Side-chain preferences at an antibody interface with a TRASH domain

A cysteine in a loop, flanked by valine and glycine, is the most distinctive residue of the site where an antibody Fv is modelled against its target, a TRASH domain-containing protein. Nothing here is measured: every structure and every effect on binding is a computed prediction.

Target sequence: MANAIDPVCGMTVDTTSTTLTAEFQGETFYFCAPGCKKAFEKDPTSYLQQEPQESQEQASSCSCCHPQQV

Starting design: VH: EVQLVQSGAEVKKPGSSVKVSCKASGGSFYHAAVSWVRQAPGQGLEWMGGILLPIDRLNYAQKFQGRVTITADESTSTAYMELSSLRSEDTAVYYCARESTRPGAKTGTSWGQGTLVTVSS VL: NFMLTQPHSVSESPGKTVTISCTRSSGSIGLQNVYWYQQRPGSAPTTVIYRNNKRPSGVPDRFSGSIDSSSNSASLTISGLKTEDEADYYCQSRESGSLYAVFGGGTKLTVL

Here is the predicted structure of the unmutated complex.
């Protein structure tokens, strides 16, 4: 089972069973519904903005205002 | 991280309506789904409905279909839930919950502080 | 339409490990994201696991989530139990192709 996340709705899509796709910057994107594909194609860049994605432990350094114990 | 602030507690009579607001700050409002969830005293969490903001997709739980209306105003980063034809069993804390739709999201669901709605005769 | 079934309560001693199950009645648990929420009395829920097994910033790594396709269930595992973990825990998943979501009935965790 090959899974991707629809960048518009955040839902998991089985890439082997869907025909709803789009190409952007050499990458294939997969969608759960035609409305998601249409929204993506109108402004792909807005859906592909990334937060810092590498580390879930970034918050281990803590002040009293961060998720680490104060 | 996104913070959600809800409107204040309300006391309502049976048969009336309530509209609860949920204002988001600290993140993209648009790239998200917003759900409304209620919790009656001593009970578990119950999903009422939600809106997928990028395409204005709405779903309502069958139990509330016809009584609940969910809307959003992107310009104020605010979602709304209106529940009509109120009854005493609608007394509950009402929460908004926001989930990022982005594939690389680093945060889970954000929850508002809750809004107590009391329906009393 | 589906249900998520959780044990009503679980208990365990500080320092030990507890697992809370969440069994889906129809449709595959692994096809849609599972979320876990912690709720202390008088407080709003907070997220401890999203998208099956990911932790939000600030959630200790002693919280973990997993999926078991053979039993069609998700699990929240809390190791190194602390008294502060005493709370209600809810799982959530969605119906495929919609925003419709279902919560489990909740599990009261007591740390003895």
């Amino acid at each position: 089972m090959a899974n991707a996340i629809d960048p518009v709705c955040g839902m998991t899509v089985d890439t082997t069973s869907t025909t709803l796709t789009a190409e952007f910057q050499g990458e294939t994107f997969y969608f759960c519904a035609p409305g998601c594909k249409k929204a993506f194609e109108k402004d792909p860049t807005s859906y592909l903005q990334q937060e810092p994605q590498e580390s879930q432990e970034q918050a281990s350094s803590c002040s009293c205002c961060h998720p680490q114990q104060v | 991280e996104v913070q959600l602030v809800q409107s204040g507690a309300e006391v309502k009579k049976p048969g009336s309506s309530v509209k609860v607001s949920c204002k988001a700050s600290g993140g993209s409002f648009y790239h998200a789904a917003v759900s409304w969830v209620r919790q009656a005293p001593g009970q578990g969490l119950e999903w009422m409905g939600g809106i997928l903001l990028p395409i204005d997709r709405l779903n309502y739980a069958q139990k509330f279909q016809g009584r609940v209306t969910i809307t959003a105003d992107e310009s104020t980063s605010t979602a709304y839930m209106e529940l009509s034809s109120l009854r005493s069993e609608d007394t509950a804390v009402y929460y908004c919950a926001r989930e990022s739709t982005r594939p690389g999201a680093k945060t889970g669901t954000s929850w508002g502080q809750g809004t107590l709605v009391t329906v009393s005769s | 339409n589906f249900m998520l079934t959780q044990p009503h309560s679980v208990s365990e001693s500080p320092g030990k490990t507890v697992t809370i199950s969440c069994t889906r009645s129809s449709g595959s648990i692994g096809l849609q994201n599972v979320y876990w929420y912690q709720q202390r009395p008088g407080s709003a829920p907070t997220t401890v696991i999203y998208r099956n097994n990911k932790r939000p910033s600030g959630v200790p790594d002693r919280f973990s989530g997993s999926i078991d396709s053979s039993s069609n269930s998700a699990s929240l595992t809390i190791s190194g139990l602390k008294t502060e973990d005493e709370a209600d825990y809810y799982c959530q998943s969605r119906e495929s192709g919609s925003l419709y979501a279902v919560f489990g009935g909740g599990t009261k965790l007591t740390v003895l």

Binder residues are labelled HC (heavy chain) or LC (light chain), and unlabelled residues belong to the target. Numbering is sequential along each chain, and H1 to H3 and L1 to L3 are the antigen-binding loops.

At the start, HC H31 in H1 lies against S46 and Y47, while in H2, HC L52 meets C9 and HC P54 meets V8 and Y47. From H3, HC T101 covers V8 and C9, HC R102 reaches S46 and Q49, and HC P103 rests on I5 and P7. LC R51 also contacts I5. Each trial alters the working design, meaning the best so far, and is compared with it.

Trial 1 changes R to N at HC position 57, S to G at LC position 57 and L to W at LC position 99, a set predicted to be neutral for binding. The tryptophan in L3 packs against M11, which the leucine only grazes, while HC N57 gives up a faint contact with C32. LC position 57 stays clear of the target. The added packing brings no net advantage, and the starting design stands.

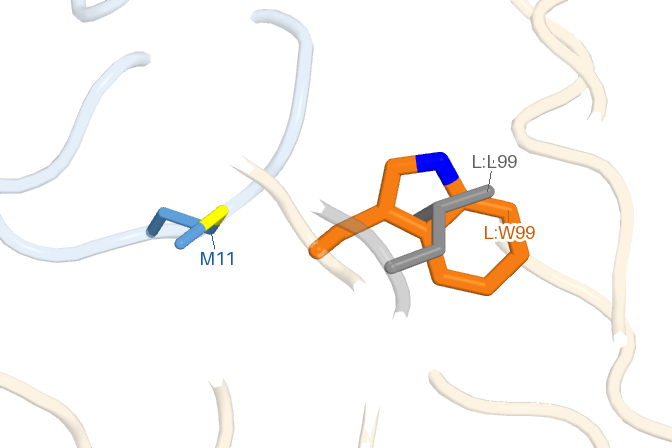
L to W at LC position 99 beside M11, with the old side chain gray, the new one orange and target residues blue. Each close-up shows one of several predicted models, with close polar atoms joined by dashes; the discussion ignores those that don't recur across predictions.

Trial 2 combines H to V at HC position 31, P to V at HC position 103 and K to Y at LC position 54. The predicted consequence is weakened binding. The variant cannot be placed reliably, so only the old contacts offer clues. HC H31 hydrogen-bonds to the S46 backbone, which a valine side chain cannot do. That loss is a plausible cause, although altered packing of HC position 103 on I5 and P7 may contribute.

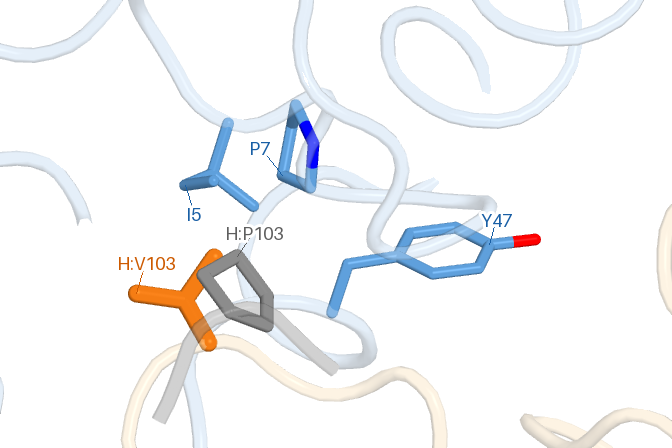
P to V at HC position 103, with I5, P7 and Y47.

Trial 3 examines L to M at HC position 52 with K to H at HC position 106, and the computed result is parity with the working design. Methionine, flexible and nonpolar, keeps the contact with C9, while the histidine loses a marginal approach to Q53, E54 and S55. The binder shifts: HC I55 meets A39, and LC R51 and LC R94 hydrogen-bond to the backbones of G10 and C9, respectively. HC P54 and HC T101 cease packing against V8, perhaps cancelling these gains. Neither change is kept.

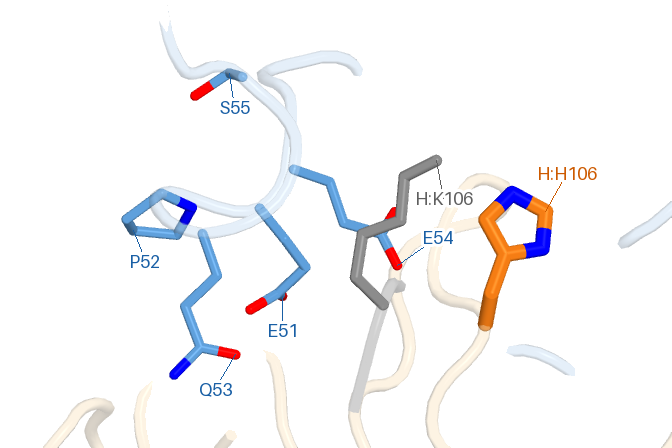
K to H at HC position 106, with the target stretch from E51 to S55.

In trial 4, H to N at HC position 31 with R to P at HC position 57 is predicted to be strongly detrimental to binding. No dependable model of the complex emerges. Asparagine can form hydrogen bonds but lacks the ring that histidine lays against S46 and Y47. HC R57 only brushes C32, yet proline there could distort H2, so either change may be responsible.

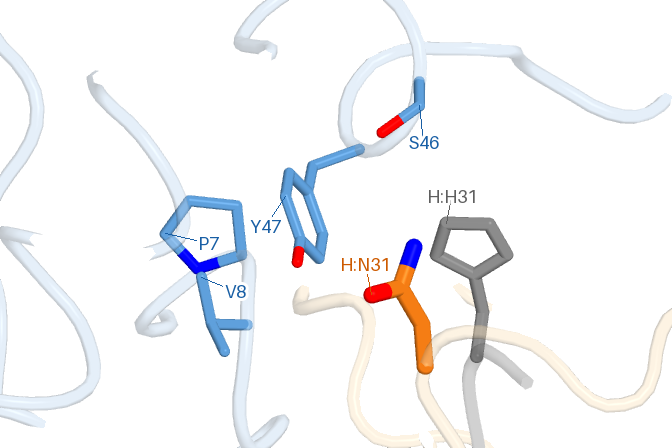
H to N at HC position 31, laid onto the earlier design's pose near S46 and Y47.

Trial 5 changes P to N at HC position 54, P to A at HC position 103 and K to D at HC position 106. The expected consequence is preserved binding. The asparagine stays against Y47 and trades packing on V8 for a hydrogen bond to its backbone. The alanine loses I5 and P7, and the aspartate merely skims S55 and Q56. As the binder shifts, LC R94 gains M11 and HC T101 loses its V8 packing. The contacts of HC P103 appear dispensable in this setting, and the working design is unchanged.

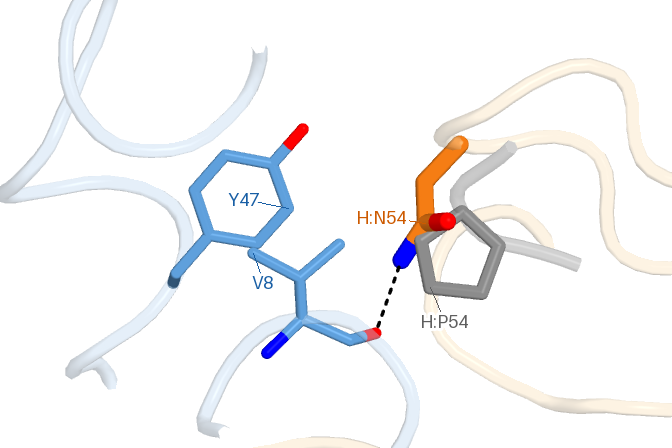
P to N at HC position 54, with V8 and Y47.

Trial 6 tests S to Q at LC position 57 with S to R at LC position 98, and predicted binding is level with the working design. The glutamine in L2 just reaches the target's E57, and the arginine in L3 touches M11 as lightly as the serine does. Such peripheral contacts probably matter little, and neither change is retained.

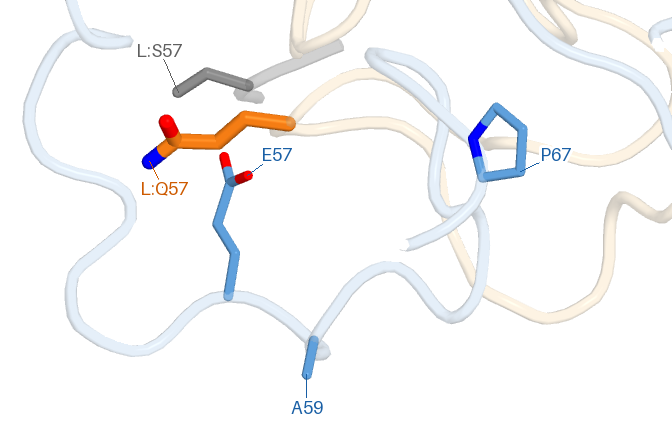
S to Q at LC position 57, with the target's E57, A59 and P67.

Applied together in trial 7, R to V at HC position 57 and T to Y at HC position 101 are predicted to harm binding severely. The variant's placement is uncertain. In the working design, HC T101 fits against V8 and C9, with its hydroxyl bonded to the V8 backbone and its own backbone bonded to that of G10. Tyrosine is probably too long to reproduce this close fit.

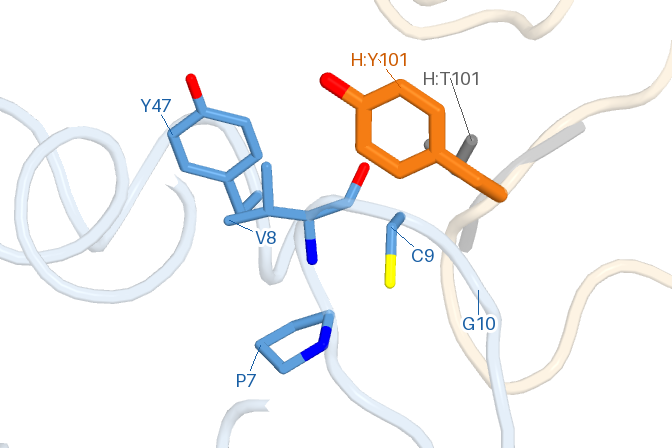
T to Y at HC position 101, laid onto the earlier design's pose near V8, C9 and G10.

Trial 8 pairs I to W at HC position 55 with T to I at HC position 101, and the modelled consequence is weaker binding. The new contacts cannot be assigned with confidence. Isoleucine lacks the hydroxyl that bonds to V8, and tryptophan may crowd the surface at V8, G35, C36 and A39 that HC I55 lightly touches.

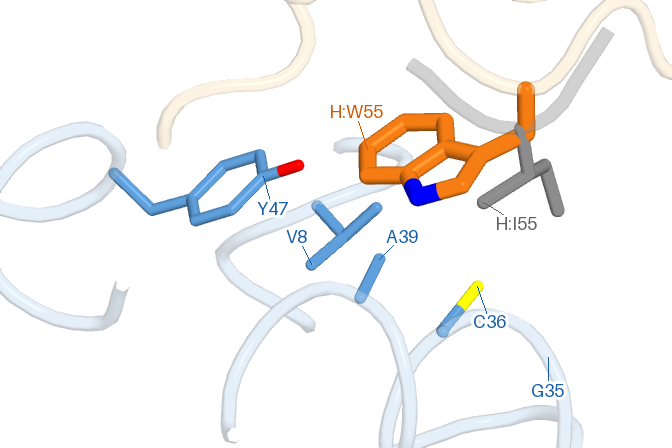
I to W at HC position 55, laid onto the earlier design's pose near V8, G35, C36 and A39.

Trial 9 examines T to V at HC position 101 with N to D at LC position 53, and the result is a predicted loss of binding. Again there is no trustworthy pose. Valine nearly matches threonine in shape but has a methyl in place of the hydroxyl, and LC N53 has no lasting target contact to lose. This points to the hydrogen bond with V8, though an effect of the added charge cannot be excluded.

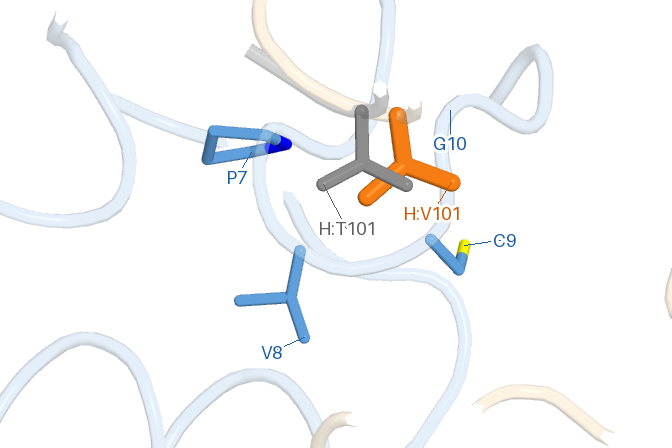
T to V at HC position 101, with P7, V8, C9 and G10.

In trial 10, Y to N at HC position 30, R to G at HC position 102 and R to S at LC position 51 are together predicted to be detrimental. The bound arrangement is unresolved. Glycine removes a side chain that hydrogen-bonds to the backbones of S46 and Q49, and it may also loosen H3. The other changes shorten residues that pack against I5 (LC R51) or graze Y47 (HC Y30), so the cost may be shared.

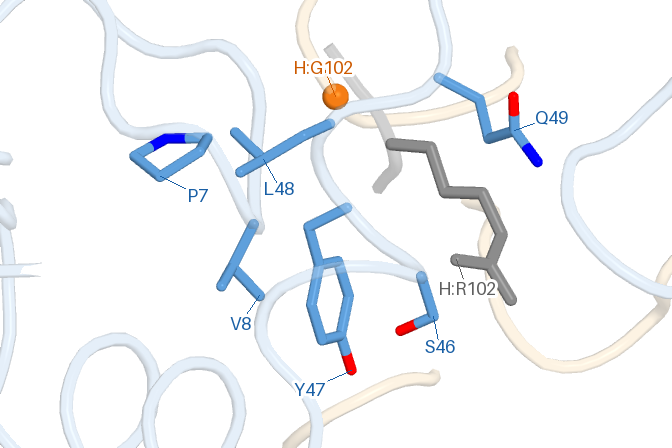
R to G at HC position 102, with S46, Y47, L48 and Q49.

Trial 11 changes L to W at HC position 52 and R to K at HC position 57, with weakened binding as the computed consequence. The model settles on no reliable orientation. Lysine conserves the charge at a position that scarcely reaches C32, which makes the bulky tryptophan, replacing the leucine against C9, the likelier cause.

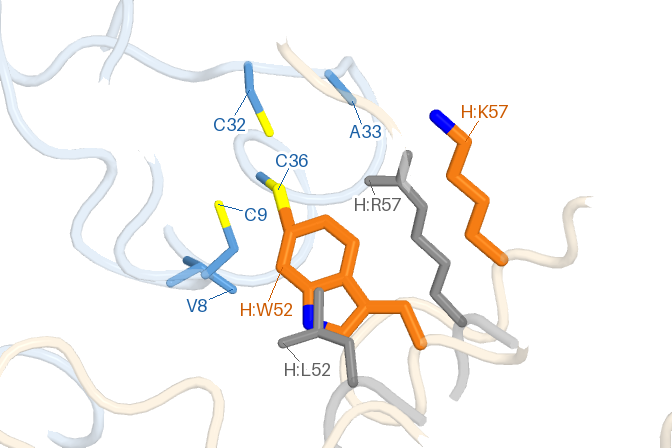
L to W at HC position 52 and R to K at HC position 57, with V8, C9, C32 and C36.

Trial 12 examines Y to L at HC position 30 with P to L at HC position 103, and the prediction is parity with the working design. HC L103 covers I5 and P7 as proline does, while HC L30 loses a slight contact with Y47. HC T101 gives up its V8 packing and its backbone bond to G10, suggesting that neither is essential. The starting sequence remains the working design.

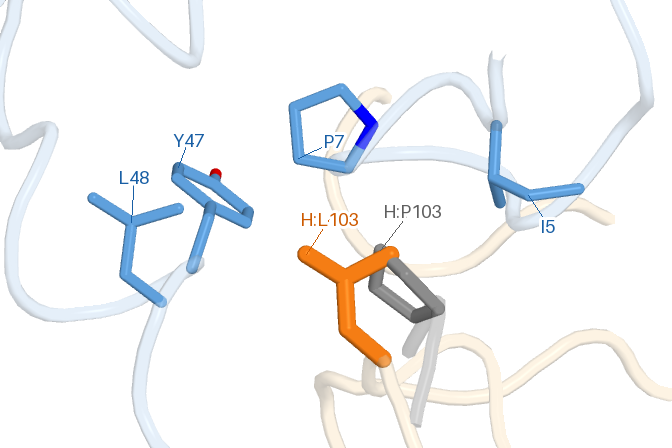
P to L at HC position 103, with I5, P7, Y47 and L48.

In trial 13, G to Y at HC position 104 with G to K at LC position 97 is predicted to be beneficial for binding. Where the H3 glycine only skims Q50, tyrosine packs against L48, offering a broad ring to a nonpolar side chain. The lysine lightly touches M11 and C32. In the shifted pose, HC R102 meets Y47, HC A105 meets E51, and the backbone of LC L31 hydrogen-bonds to T12, while the bonds from HC T101 to G10 and HC R102 to Q49 lapse. The L48 contact is a plausible source of the gain but is not isolated. Both changes enter the working design.

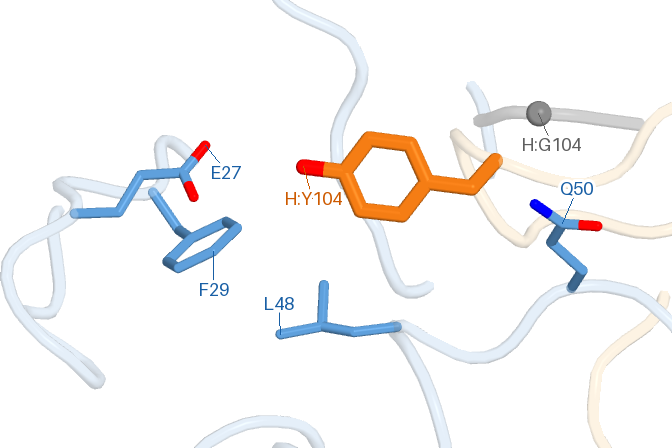
G to Y at HC position 104, with E27, F29, L48 and Q50.

Trial 14 combines L to W at HC position 52 with L to I at LC position 99. The predicted consequence is weakened binding. Tryptophan still contacts C9 and isoleucine packs against M11, but the binder moves. HC Y30 gains packing and a hydrogen bond with Y47, and HC T101 regains G10, while HC P54 leaves Y47, HC A105 leaves E51 and LC L31 loses its bond to T12. Taken with trial 11, this suggests that a large ring beside C9 disturbs the wider fit.

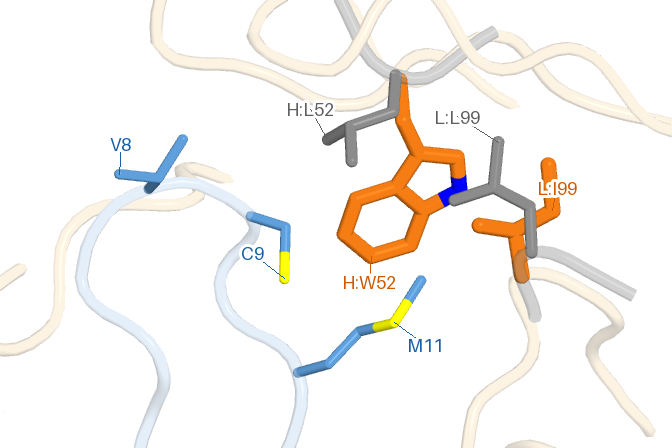
L to W at HC position 52 and L to I at LC position 99, with V8, C9 and M11.

Trial 15 tests P to L at HC position 54, R to T at HC position 102 and L to W at LC position 99, and the computed result is a large loss relative to the working design. No credible pose is available. Threonine is unlikely to replace HC R102, which now bonds to the S46 backbone, lies along Y47 and Q49, and forms a salt bridge with E51. Removing the proline against V8 and Y47 may add to the damage, whereas the tryptophan is tolerated in trial 1.

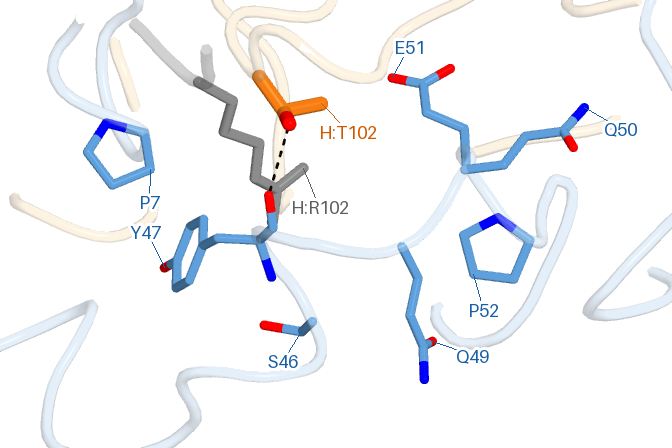
R to T at HC position 102, with S46, Y47, Q49 and E51.

In trial 16, H to L at HC position 31, L to D at HC position 52 and S to M at HC position 100 are jointly predicted to be highly detrimental. The variant's geometry is uncertain, but each change removes a chemical match. Leucine cannot make the histidine's hydrogen bonds to S46, aspartate brings charge to a nonpolar contact with C9, and methionine lacks the hydroxyl with which HC S100 bonds to E51. Their separate effects are unknown.

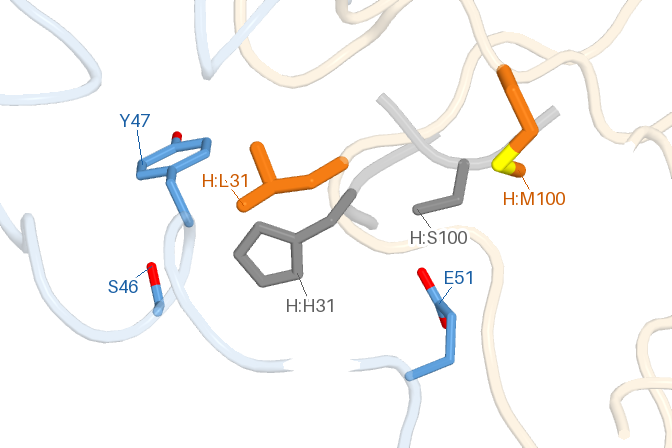
H to L at HC position 31 and S to M at HC position 100, laid onto the earlier design's pose near S46, Y47 and E51.

Trial 17 changes L to I at HC position 58, S to D at HC position 100 and Y to I at LC position 100. The predicted consequence is strengthened binding. Aspartate replaces the hydrogen bond to E51 with a nearby like charge, normally unfavorable, and the pose shifts so that HC A105 also loses E51. The other two positions have no steady target contact before or after. The contacts do not explain this gain, and all three changes are carried forward.

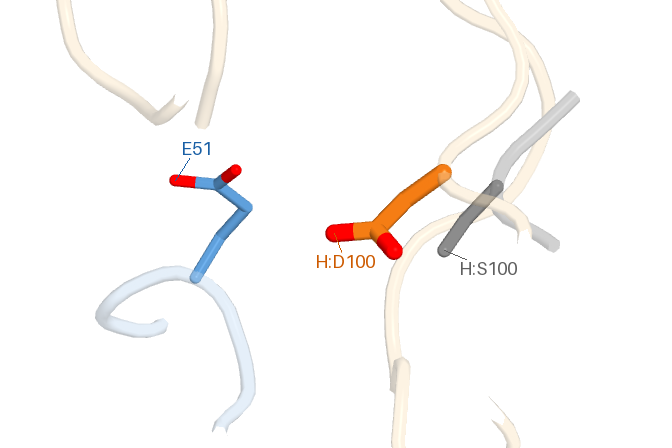
S to D at HC position 100, with E51.

Trial 18 examines N to A at LC position 33 with S to E at LC position 96, and the result is a predicted gain over the working design. The alanine in L1 drops faint contacts with G10 and T12, and the glutamate in L3 just reaches M11. Nearby, LC Q32 now packs against M11 and T12, and LC R94 against M11. The benefit may therefore be indirect, arising as neighboring residues settle onto this strand. Both changes are kept.

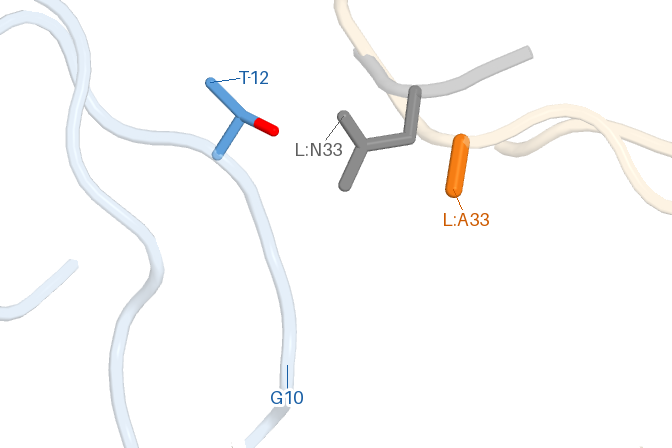
N to A at LC position 33, with G10 and T12.

The design from trial 18 is the best overall, with a confidently modelled interface and predicted binding far better than at the start. It carries HC I58, HC D100, HC Y104, LC A33, LC E96, LC K97 and LC I100.

Final design: VH: EVQLVQSGAEVKKPGSSVKVSCKASGGSFYHAAVSWVRQAPGQGLEWMGGILLPIDRINYAQKFQGRVTITADESTSTAYMELSSLRSEDTAVYYCAREDTRPYAKTGTSWGQGTLVTVSS VL: NFMLTQPHSVSESPGKTVTISCTRSSGSIGLQAVYWYQQRPGSAPTTVIYRNNKRPSGVPDRFSGSIDSSSNSASLTISGLKTEDEADYYCQSREEKSLIAVFGGGTKLTVL

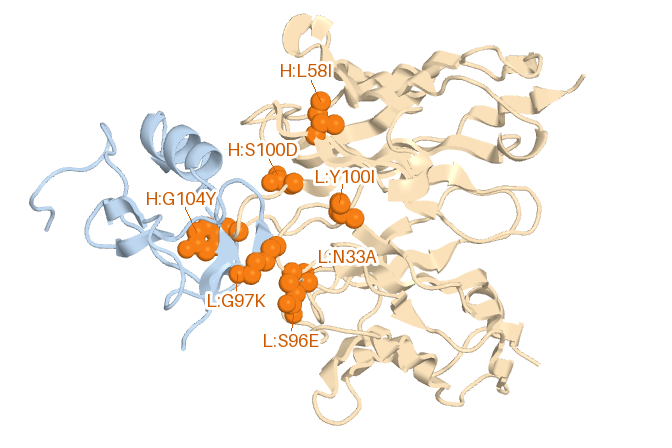
The whole final complex, with the target pale blue, the binder pale orange and side chains that differ from the start as orange spheres.

Against this target, the predictions favor a heavy chain that holds both the loop around C9 and the stretch from S46 to Q49. At the loop, they favor a small hydroxyl-bearing side chain at HC position 101 to bond with the V8 backbone, and a medium nonpolar one, leucine or methionine, at HC position 52. Around Y47, they favor the hydrogen-bonding ring of HC H31 and the long side chain of HC R102. HC P54 bridges the two regions, with asparagine tolerated, HC I55 covers G35 and C36, and HC position 103 accepts alanine or leucine.

Predicted gains accompany a wider footprint, with an aromatic residue at HC position 104 against L48, and LC L31, LC Q32, LC R94 and LC L99 along M11 and T12. The predictions argue against tryptophan or aspartate at HC position 52, nonpolar or bulky residues at HC position 101, and the replacements tried for HC H31 and HC R102. Because every trial combines changes, each preference at a single position remains an inference.